Tuning a nanobody against a mycobacterial ABM domain

The target is an ABM domain-containing protein from Mycobacteriaceae. The site spans strands, a helical stretch and nearby loops, and mixes aliphatic and aromatic side chains with several charged ones.

Target sequence: MRRAAVVQYHTSADSAGHNRNLIEEVLIELAARDPGGLDYQVFQFEDGTGFLHLAVFDGTADPFADCAADREFHRELEQRLATPPIISRAMLIGAYFGRNR

Starting nanobody: QVQLVESGGGLVQPGGSLRLSCVASGFFFSFYVFSAYGWFRQAPGKEREGLSRITSFKGTRTSYSDSVKGRFTISRDNAKNTVYLQMNSLKPEDTAVYYCARGLESDLDNEDNYYWGQGTQVTVSS

Folding the sequences together gives this model.
């Protein structure tokens, strides 16, 4: 079974846009580098300041190790946070990815 | 896998000092930088006792149980993934197995979600 982490937090209102932009750069770099070993989805809540990161790992290697955008996301993250992150450990029990065509 | 390994225990005379170390290794999701560490102990026939905690979200914060306040000091070195417990003015009643634990700041009151070390024995006697 694949291990997962679910991270949830709120930013300040003034930091929410920048936080989203930094996350988008992480996802762009991951797609370009394609390191494998990770399924990664990030949600912004409809309140505009809430964020949820869902990470599912396939092994022991760190897929973020050489991701410069991830380092930039984390560099000043504490300053953007309104609350400490809630991190839940989980196991992936299943997934379905259907699309409309 | 995440592992915590304590060291620095041993036999010491009353009034003496010891410094415990706890090294964390294994997988770490980067958000765990906002983790809390705690030191606990359990003597034979007694319940496990929380001694000290250290958190780092928006500044380092520490707390201590009344039984150790003023005598024990918790600290951390994030570069080494290590937490320390400096124990001064040791008494025979401090004799116990000492455990470090790592949890999330959001889970401070839920010990089932902690990663636990295997423990290190501290014995205070003449």
């Amino acid at each position: 079974m694949r291990r997962a982490a679910v991270v949830q937090y709120h930013t300040s209102a003034d930091s929410a846009g920048h936080n989203r932009n930094l996350i988008e750069e992480v996802l762009i770099e991951l797609a370009a580098r394609d390191p494998g070993g990770l399924d990664y989805q990030v949600f912004q809540f409809e309140d505009g300041t809430g964020f949820l990161h869902l990470a599912v790992f396939d092994g022991t290697a760190d897929p973020f190790a050489d991701c410069a955008a991830d380092r930039e996301f984390h560099r000043e993250l504490e300053q953007r946070l309104a609350t400490p992150p809630i991190i839940s450990r989980a196991m992936l029990i299943g997934a379905y990815f259907g699309r409309n065509r | 896998q995440v592992q915590l390994v304590e060291s620095g225990g041993g036999l010491v005379q009353p009034g003496g000092s010891l410094r415990l170390s706890c090294v964390a290794s294994g997988f770490f999701f980067s958000f765990y930088v906002f983790s809390a560490y705690g030191w606990f102990r359990q003597a034979p026939g007694k319940e496990r006792e929380g001694l000290s905690r250290i958190t780092s979200f928006k500044g380092t914060r520490t707390s201590y149980s009344d039984s150790v306040k003023g005598r024990f000091t918790i600290s951390r070195d994030n570069a080494k993934n290590t937490v320390y417990l400096q124990m001064n003015s040791l008494k025979p009643e401090d004799t116990a197995v000492y455990y470090c634990a790592r949890g999330l700041e959001s889970d401070l009151d839920n010990e089932d979600n902690y990663y636990w070390g295997q423990g290190t024995q501290v014995t205070v006697s003449s």

All structures and outcomes here are model predictions, not experimental results. Numbering runs sequentially along each chain, without an antibody scheme. Each round makes swaps in the reference, the best nanobody so far, and is judged against it.

Round 1, Phe34Tyr+Phe57Tyr+Glu105Leu, computes as tighter binding. In CDR1, Tyr34 keeps target Glu78 and Pro85 but loses Leu77 and Leu81. In CDR2, Tyr57 holds target Glu78, Leu81, Thr83 and Pro84 and adds Pro85. CDR3 position 105 goes from grazing target Pro84 to no lasting contact. No single swap can take the credit, and all three carry forward.

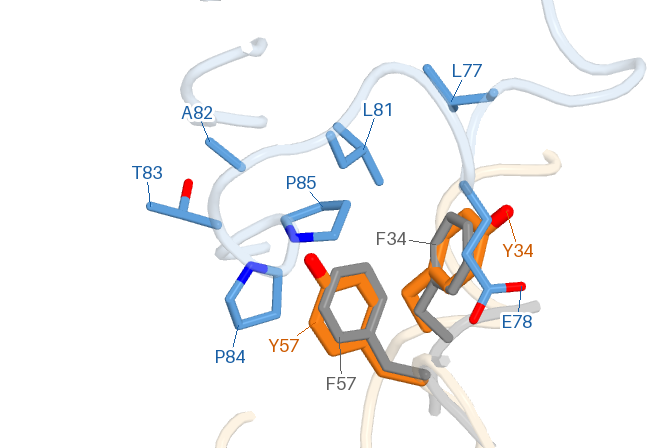
Phe57Tyr and Phe34Tyr by target Glu78, Leu81 and Pro85, with old side chains gray, new ones orange and target residues blue. Here and below, any dashes link polar atoms that lie close in one sampled model; a bond that most other predictions lack is treated as absent in the text.

Round 2 checks Phe31Tyr in silico, and it looks like a major downgrade. CDR1's Phe31 sits among target Val7, Tyr9, His53, Phe73, His74, Leu77, Pro85 and Ile87, while the tyrosine variant cannot be placed reliably. This largely nonpolar pocket probably has no room or partner for a buried hydroxyl.

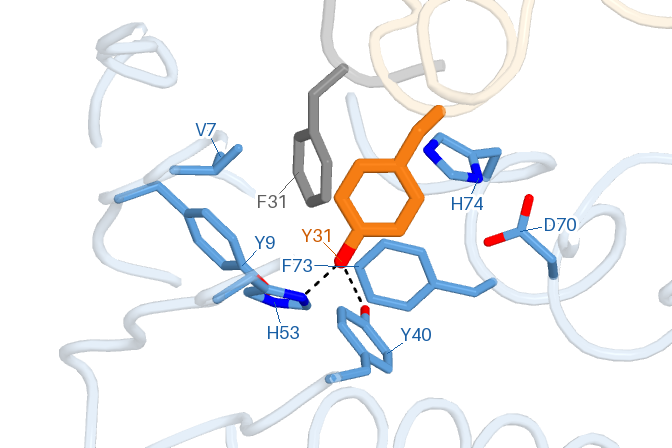
Phe31Tyr among target Val7, Tyr9, His53 and Phe73.

Given Phe28Ile+Phe31Thr+Tyr34Pro in round 3, the model expects greatly diminished binding. No convincing complex forms. CDR1 loses the pocket ring, the ring on target Glu78 and Pro85, and Phe28, which lay against target Phe57 and Thr60 to Asp62. Proline may also distort the binder's loop.

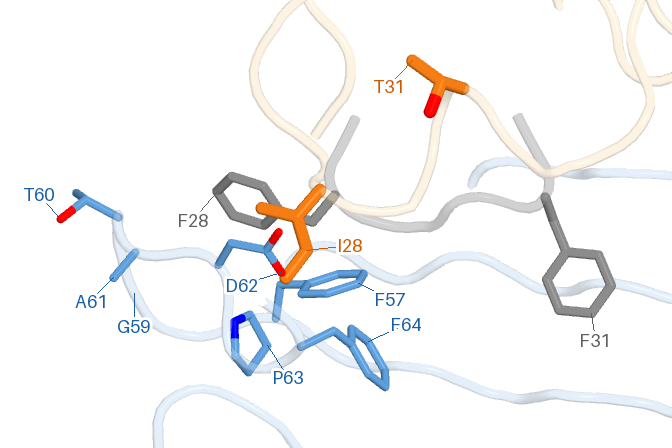
Phe28Ile and Phe31Thr, overlaid on the reference pose, with target Phe57, Asp62 and Phe64.

Round 4, Phe29Leu+Asn113Tyr, computes as much weaker binding, without a dependable pose. CDR1's Phe29 covered target Ala5, Val7, Tyr40, Ala55, Phe57 and Phe64, whereas CDR3's Asn113 only brushed target Arg89. Leucine may fill that hydrophobic patch poorly, though the new tyrosine could also be responsible.

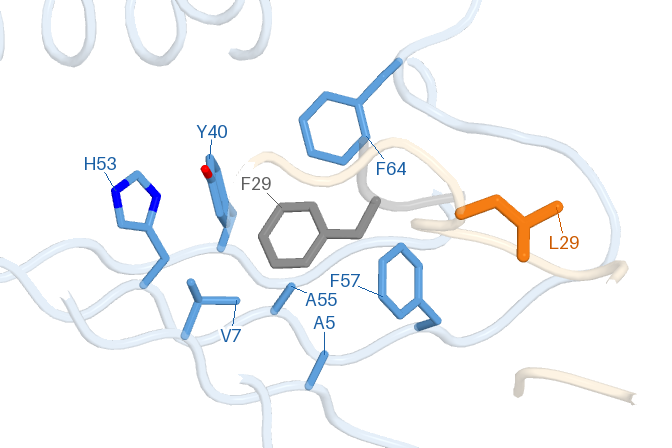
Phe29Leu by target Val7, Tyr40, Phe57 and Phe64.

Round 5 checks Tyr57Phe in silico, and it looks like an upgrade. Either ring touches target Glu78, Leu81 and Thr83 to Pro85, so the contacts don't explain it, although shedding a hydroxyl may make burial cheaper. The reference is now the start plus Phe34Tyr+Glu105Leu.

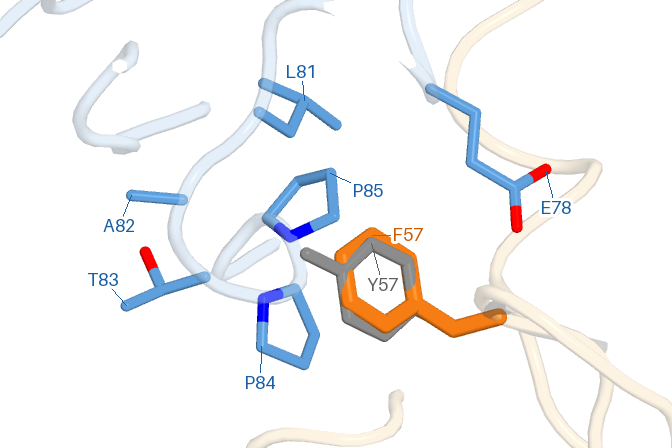
Tyr57Phe by target Glu78, Leu81 and Pro84.

Given Ser35Leu in round 6, the model expects diminished binding. This CDR1 serine had no stable contact, and leucine reaches target Ile87, but the nanobody shifts. Binder Phe27 and Phe28 find new contacts while Phe29 loses target Ala5 and Val7, which may outweigh the gain.

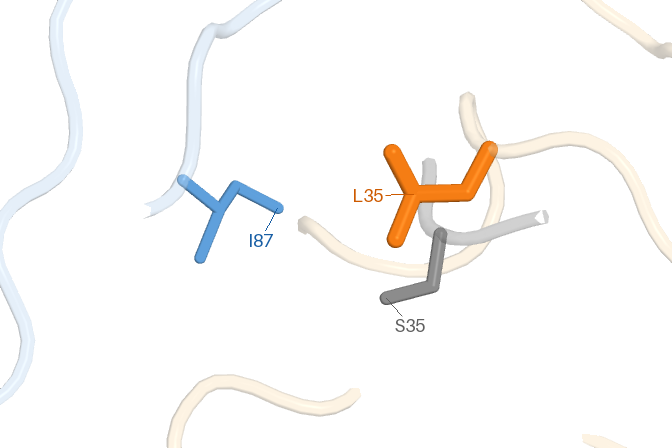
Ser35Leu beside target Ile87.

Round 7, Tyr32Leu+Tyr34Leu+Leu104Ser, computes as far weaker binding, with no trustworthy placement. In the reference, CDR1's Tyr32 rests on target Ile87, and CDR3's Leu104 on Ile87 and Ser88. Binder Tyr34 lies against target Glu78, Leu81 and Pro85 and hydrogen bonds to the Glu78 backbone. All three side chains shrink together, so the cause is unresolved.

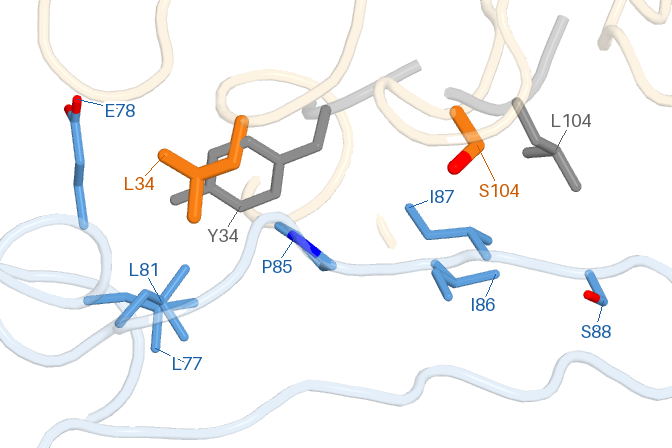
Tyr34Leu and Leu104Ser by target Glu78, Pro85 and Ile87.

Round 8 checks Phe28Lys+Tyr32Ile+Leu104Ile in silico, and it looks like a large downgrade. Lys28 trades packing along target Thr60 to Asp62 for contact with target Phe57 and hydrogen bonds to the Gly59 and Ala61 backbone. Ile32 hardly reaches target Ile87, and Ile104 moves to target Arg89. Binder Phe31 picks up Ile87, but Ser106 loses target Ile86. Thinner coverage of that strand may contribute.

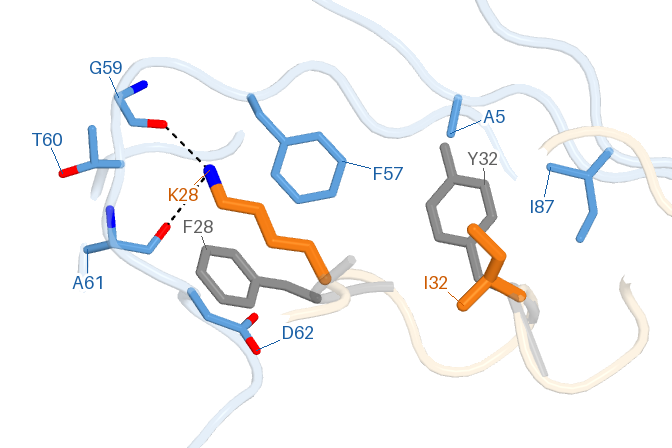
Phe28Lys and Tyr32Ile with target Phe57, Gly59, Ala61 and Ile87.

Given Phe29Arg+Tyr34Phe+Ser106Asp in round 9, the model expects essentially unaltered binding. Arg29 leaves the hydrophobic patch, Phe34 loses the hydrogen bond but adds target Leu77, and CDR3 position 106 moves from target Ile86 and Ile87 to Pro84. The pose shifts, taking binder Phe31 off target Tyr9 and His53 and bringing the binder's N-terminus onto target Arg3 and Arg89. New contacts may offset the losses, and the reference stays.

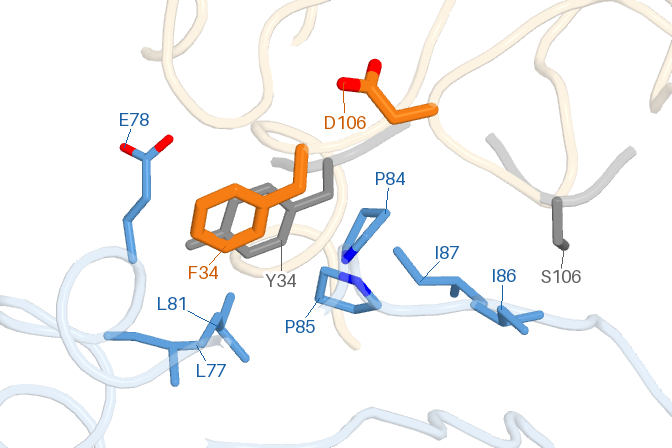
Tyr34Phe and Ser106Asp by target Glu78, Pro84 and Ile87.

Round 10, Phe28Leu+Phe31Tyr+Tyr34Leu, computes as much weaker binding, and no reliable complex emerges. Rings vanish from beside target Asp62 and Glu78, and the pocket again receives tyrosine, which was enough to do comparable damage in round 2.

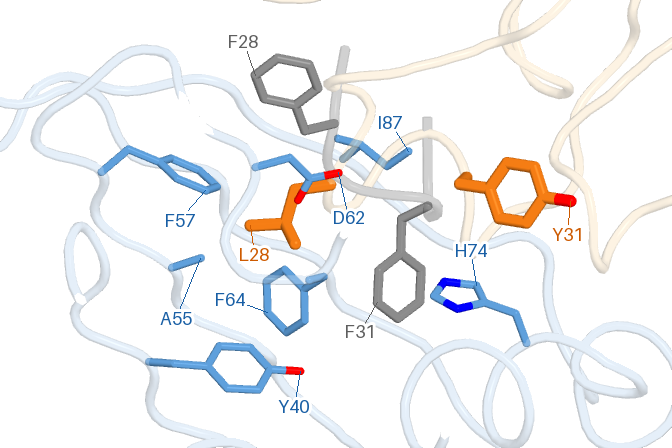
Phe31Tyr and Phe28Leu with target Phe57, Asp62 and His74.

Round 11 checks Phe28Gln+Ser30Tyr+Tyr114Glu in silico, and it looks like a wash. Gln28 lets go of target Thr60 to Asp62, while Tyr30 touches target His74 as serine did. In CDR3, Glu114 turns a glancing contact with target Arg89 into a salt bridge and a backbone hydrogen bond. Gains and losses may cancel, and nothing is kept.

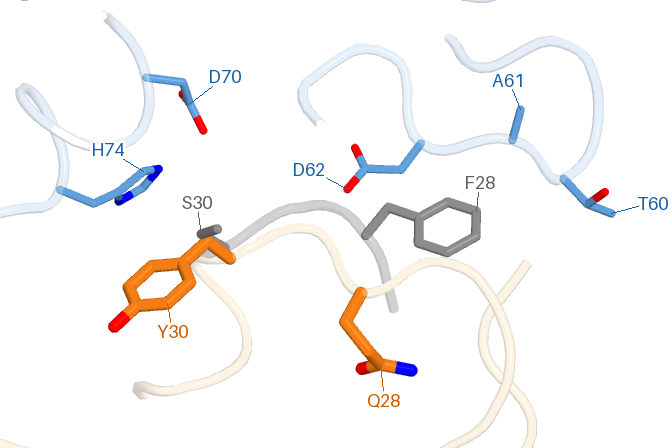
Phe28Gln and Ser30Tyr by target Thr60, Asp62 and His74.

Given Tyr34Leu+Leu104Ser in round 12, the model expects diminished binding. Leu34 meets target Leu77, Glu78 and Pro85 but gives up Leu81 and the hydrogen bond. Ser104 leaves target Ile87 and Ser88 and only skims Pro85 and Ile86.

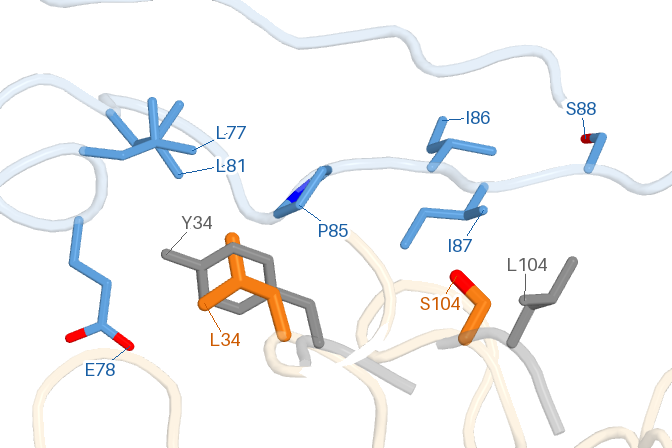
Tyr34Leu and Leu104Ser by target Leu77, Glu78 and Ile87.

Round 13, Tyr34Leu alone, computes as far weaker binding, with no settled pose. Leucine offers neither a flat ring for target Leu81 and Pro85 nor a donor for the Glu78 backbone. Since phenylalanine is tolerated here in other designs, the ring probably matters more than the hydroxyl.

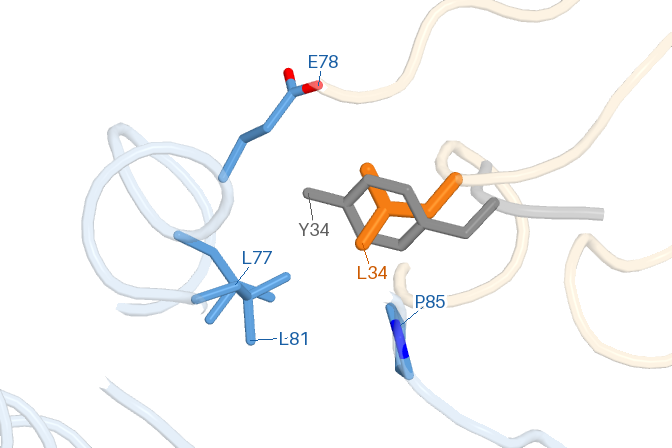
Tyr34Leu among target Leu77, Glu78, Leu81 and Pro85.

Round 14 checks Ser30Lys in silico, and it looks about even. This CDR1 position keeps target His74 and adds a salt bridge to Asp70. An exposed ion pair often barely repays the water it displaces, which may apply here. The reference stands.

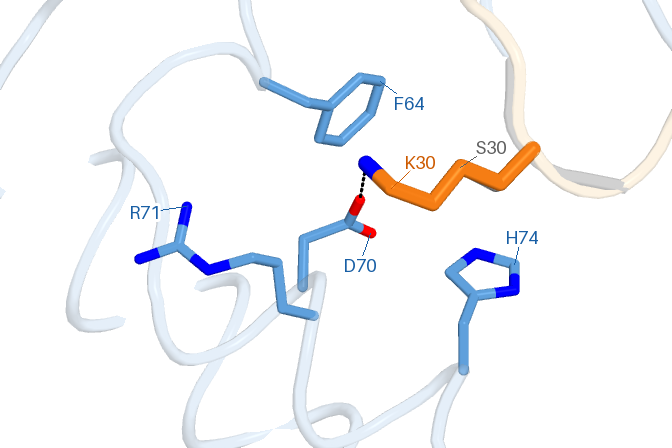
Ser30Lys by target Asp70 and His74.

Given Phe31Ile+Gly59Ser+Tyr115Phe in round 15, the model expects sharply diminished binding and cannot seat the nanobody with confidence. CDR2's Gly59 only grazed target Glu78, and CDR3's Tyr115 lay on target Arg89. Losing the pocket ring is the likeliest cause, though it isn't isolated.

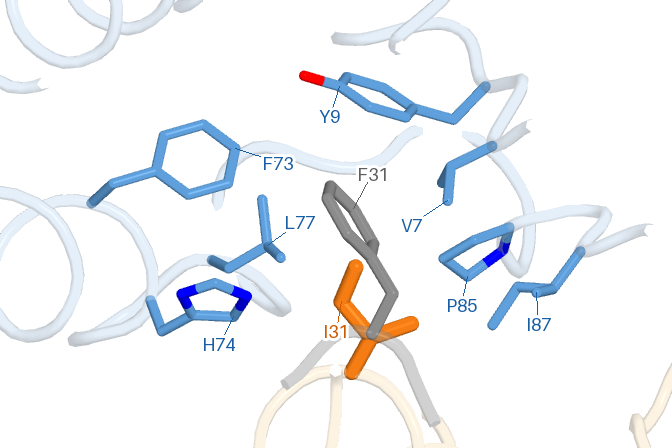
Phe31Ile among target Val7, Tyr9, Phe73 and Leu77.

Round 16, Ser30Lys+Leu104Ser, computes as tighter binding, and both swaps are kept. Lys30 again pairs with target Asp70, while Ser104 replaces leucine's packing on target Ile87 and Ser88 with a hydrogen bond to the Ile87 backbone. Lysine alone was neutral, so serine appears to make the difference, though it may need the lysine alongside.

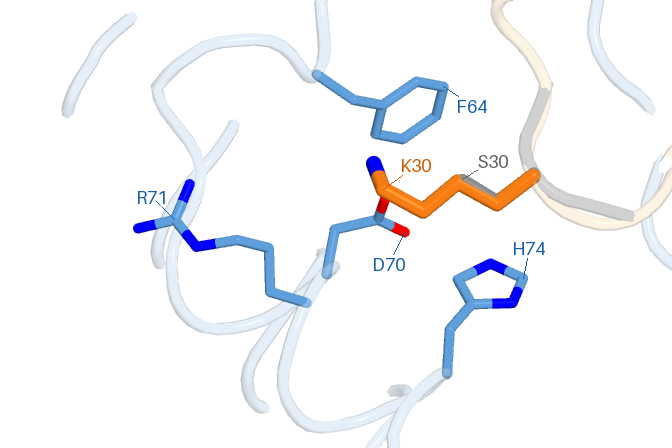
Ser30Lys with target Asp70, Arg71 and His74.

Round 17 checks Ser35Leu in silico again, and now it looks like an upgrade and is kept. Leucine reaches target Ile87 where serine made no steady contact. Binder Phe28 loses target Ala61, but unlike in round 6, Phe29 holds target Ala5 and Val7. Perhaps the smaller Ser104 leaves room for leucine beside Ile87.

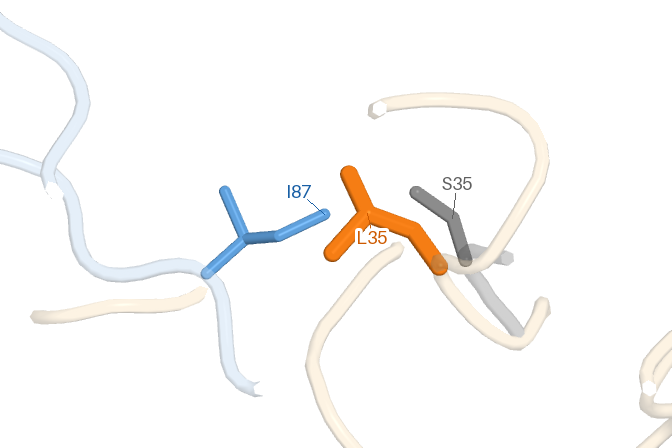
Ser35Leu next to target Ile87.

The best design is therefore the start plus Ser30Lys+Phe34Tyr+Ser35Leu+Leu104Ser+Glu105Leu. It is predicted to bind far better than the start, with moderate confidence in the interface.

Final nanobody: QVQLVESGGGLVQPGGSLRLSCVASGFFFKFYVYLAYGWFRQAPGKEREGLSRITSFKGTRTSYSDSVKGRFTISRDNAKNTVYLQMNSLKPEDTAVYYCARGSLSDLDNEDNYYWGQGTQVTVSS

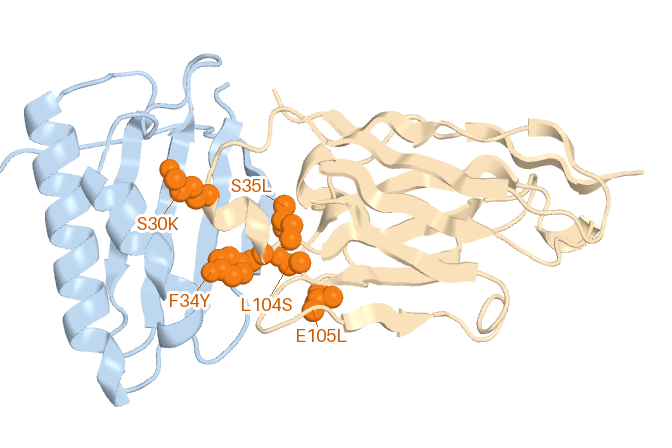
The final complex, target pale blue and binder pale orange, with side chains that differ from the start as orange spheres.

For this target, the predictions favor an aromatic CDR1: Phe31 in the pocket around target Tyr9 and Phe73, Phe29 on the patch around target Val7 and Phe64, and a ring at 34, where tyrosine also bonds to the target's Glu78 backbone. In CDR2 they prefer phenylalanine to tyrosine at 57. Binder Lys58 hydrogen bonds to target Glu78 and Leu81, and binder Tyr114 and Tyr115 meet target Arg89.

Around target Ile87, they favor packing from binder Tyr32 and Leu35 with a small hydrogen bonding serine at 104, in a design that also sets Lys30 against target Asp70. They argue against tyrosine at binder position 31, leucine at 34, leucines at both 35 and 104, and stripping several CDR1 rings at once. An added salt bridge alone brings no predicted gain.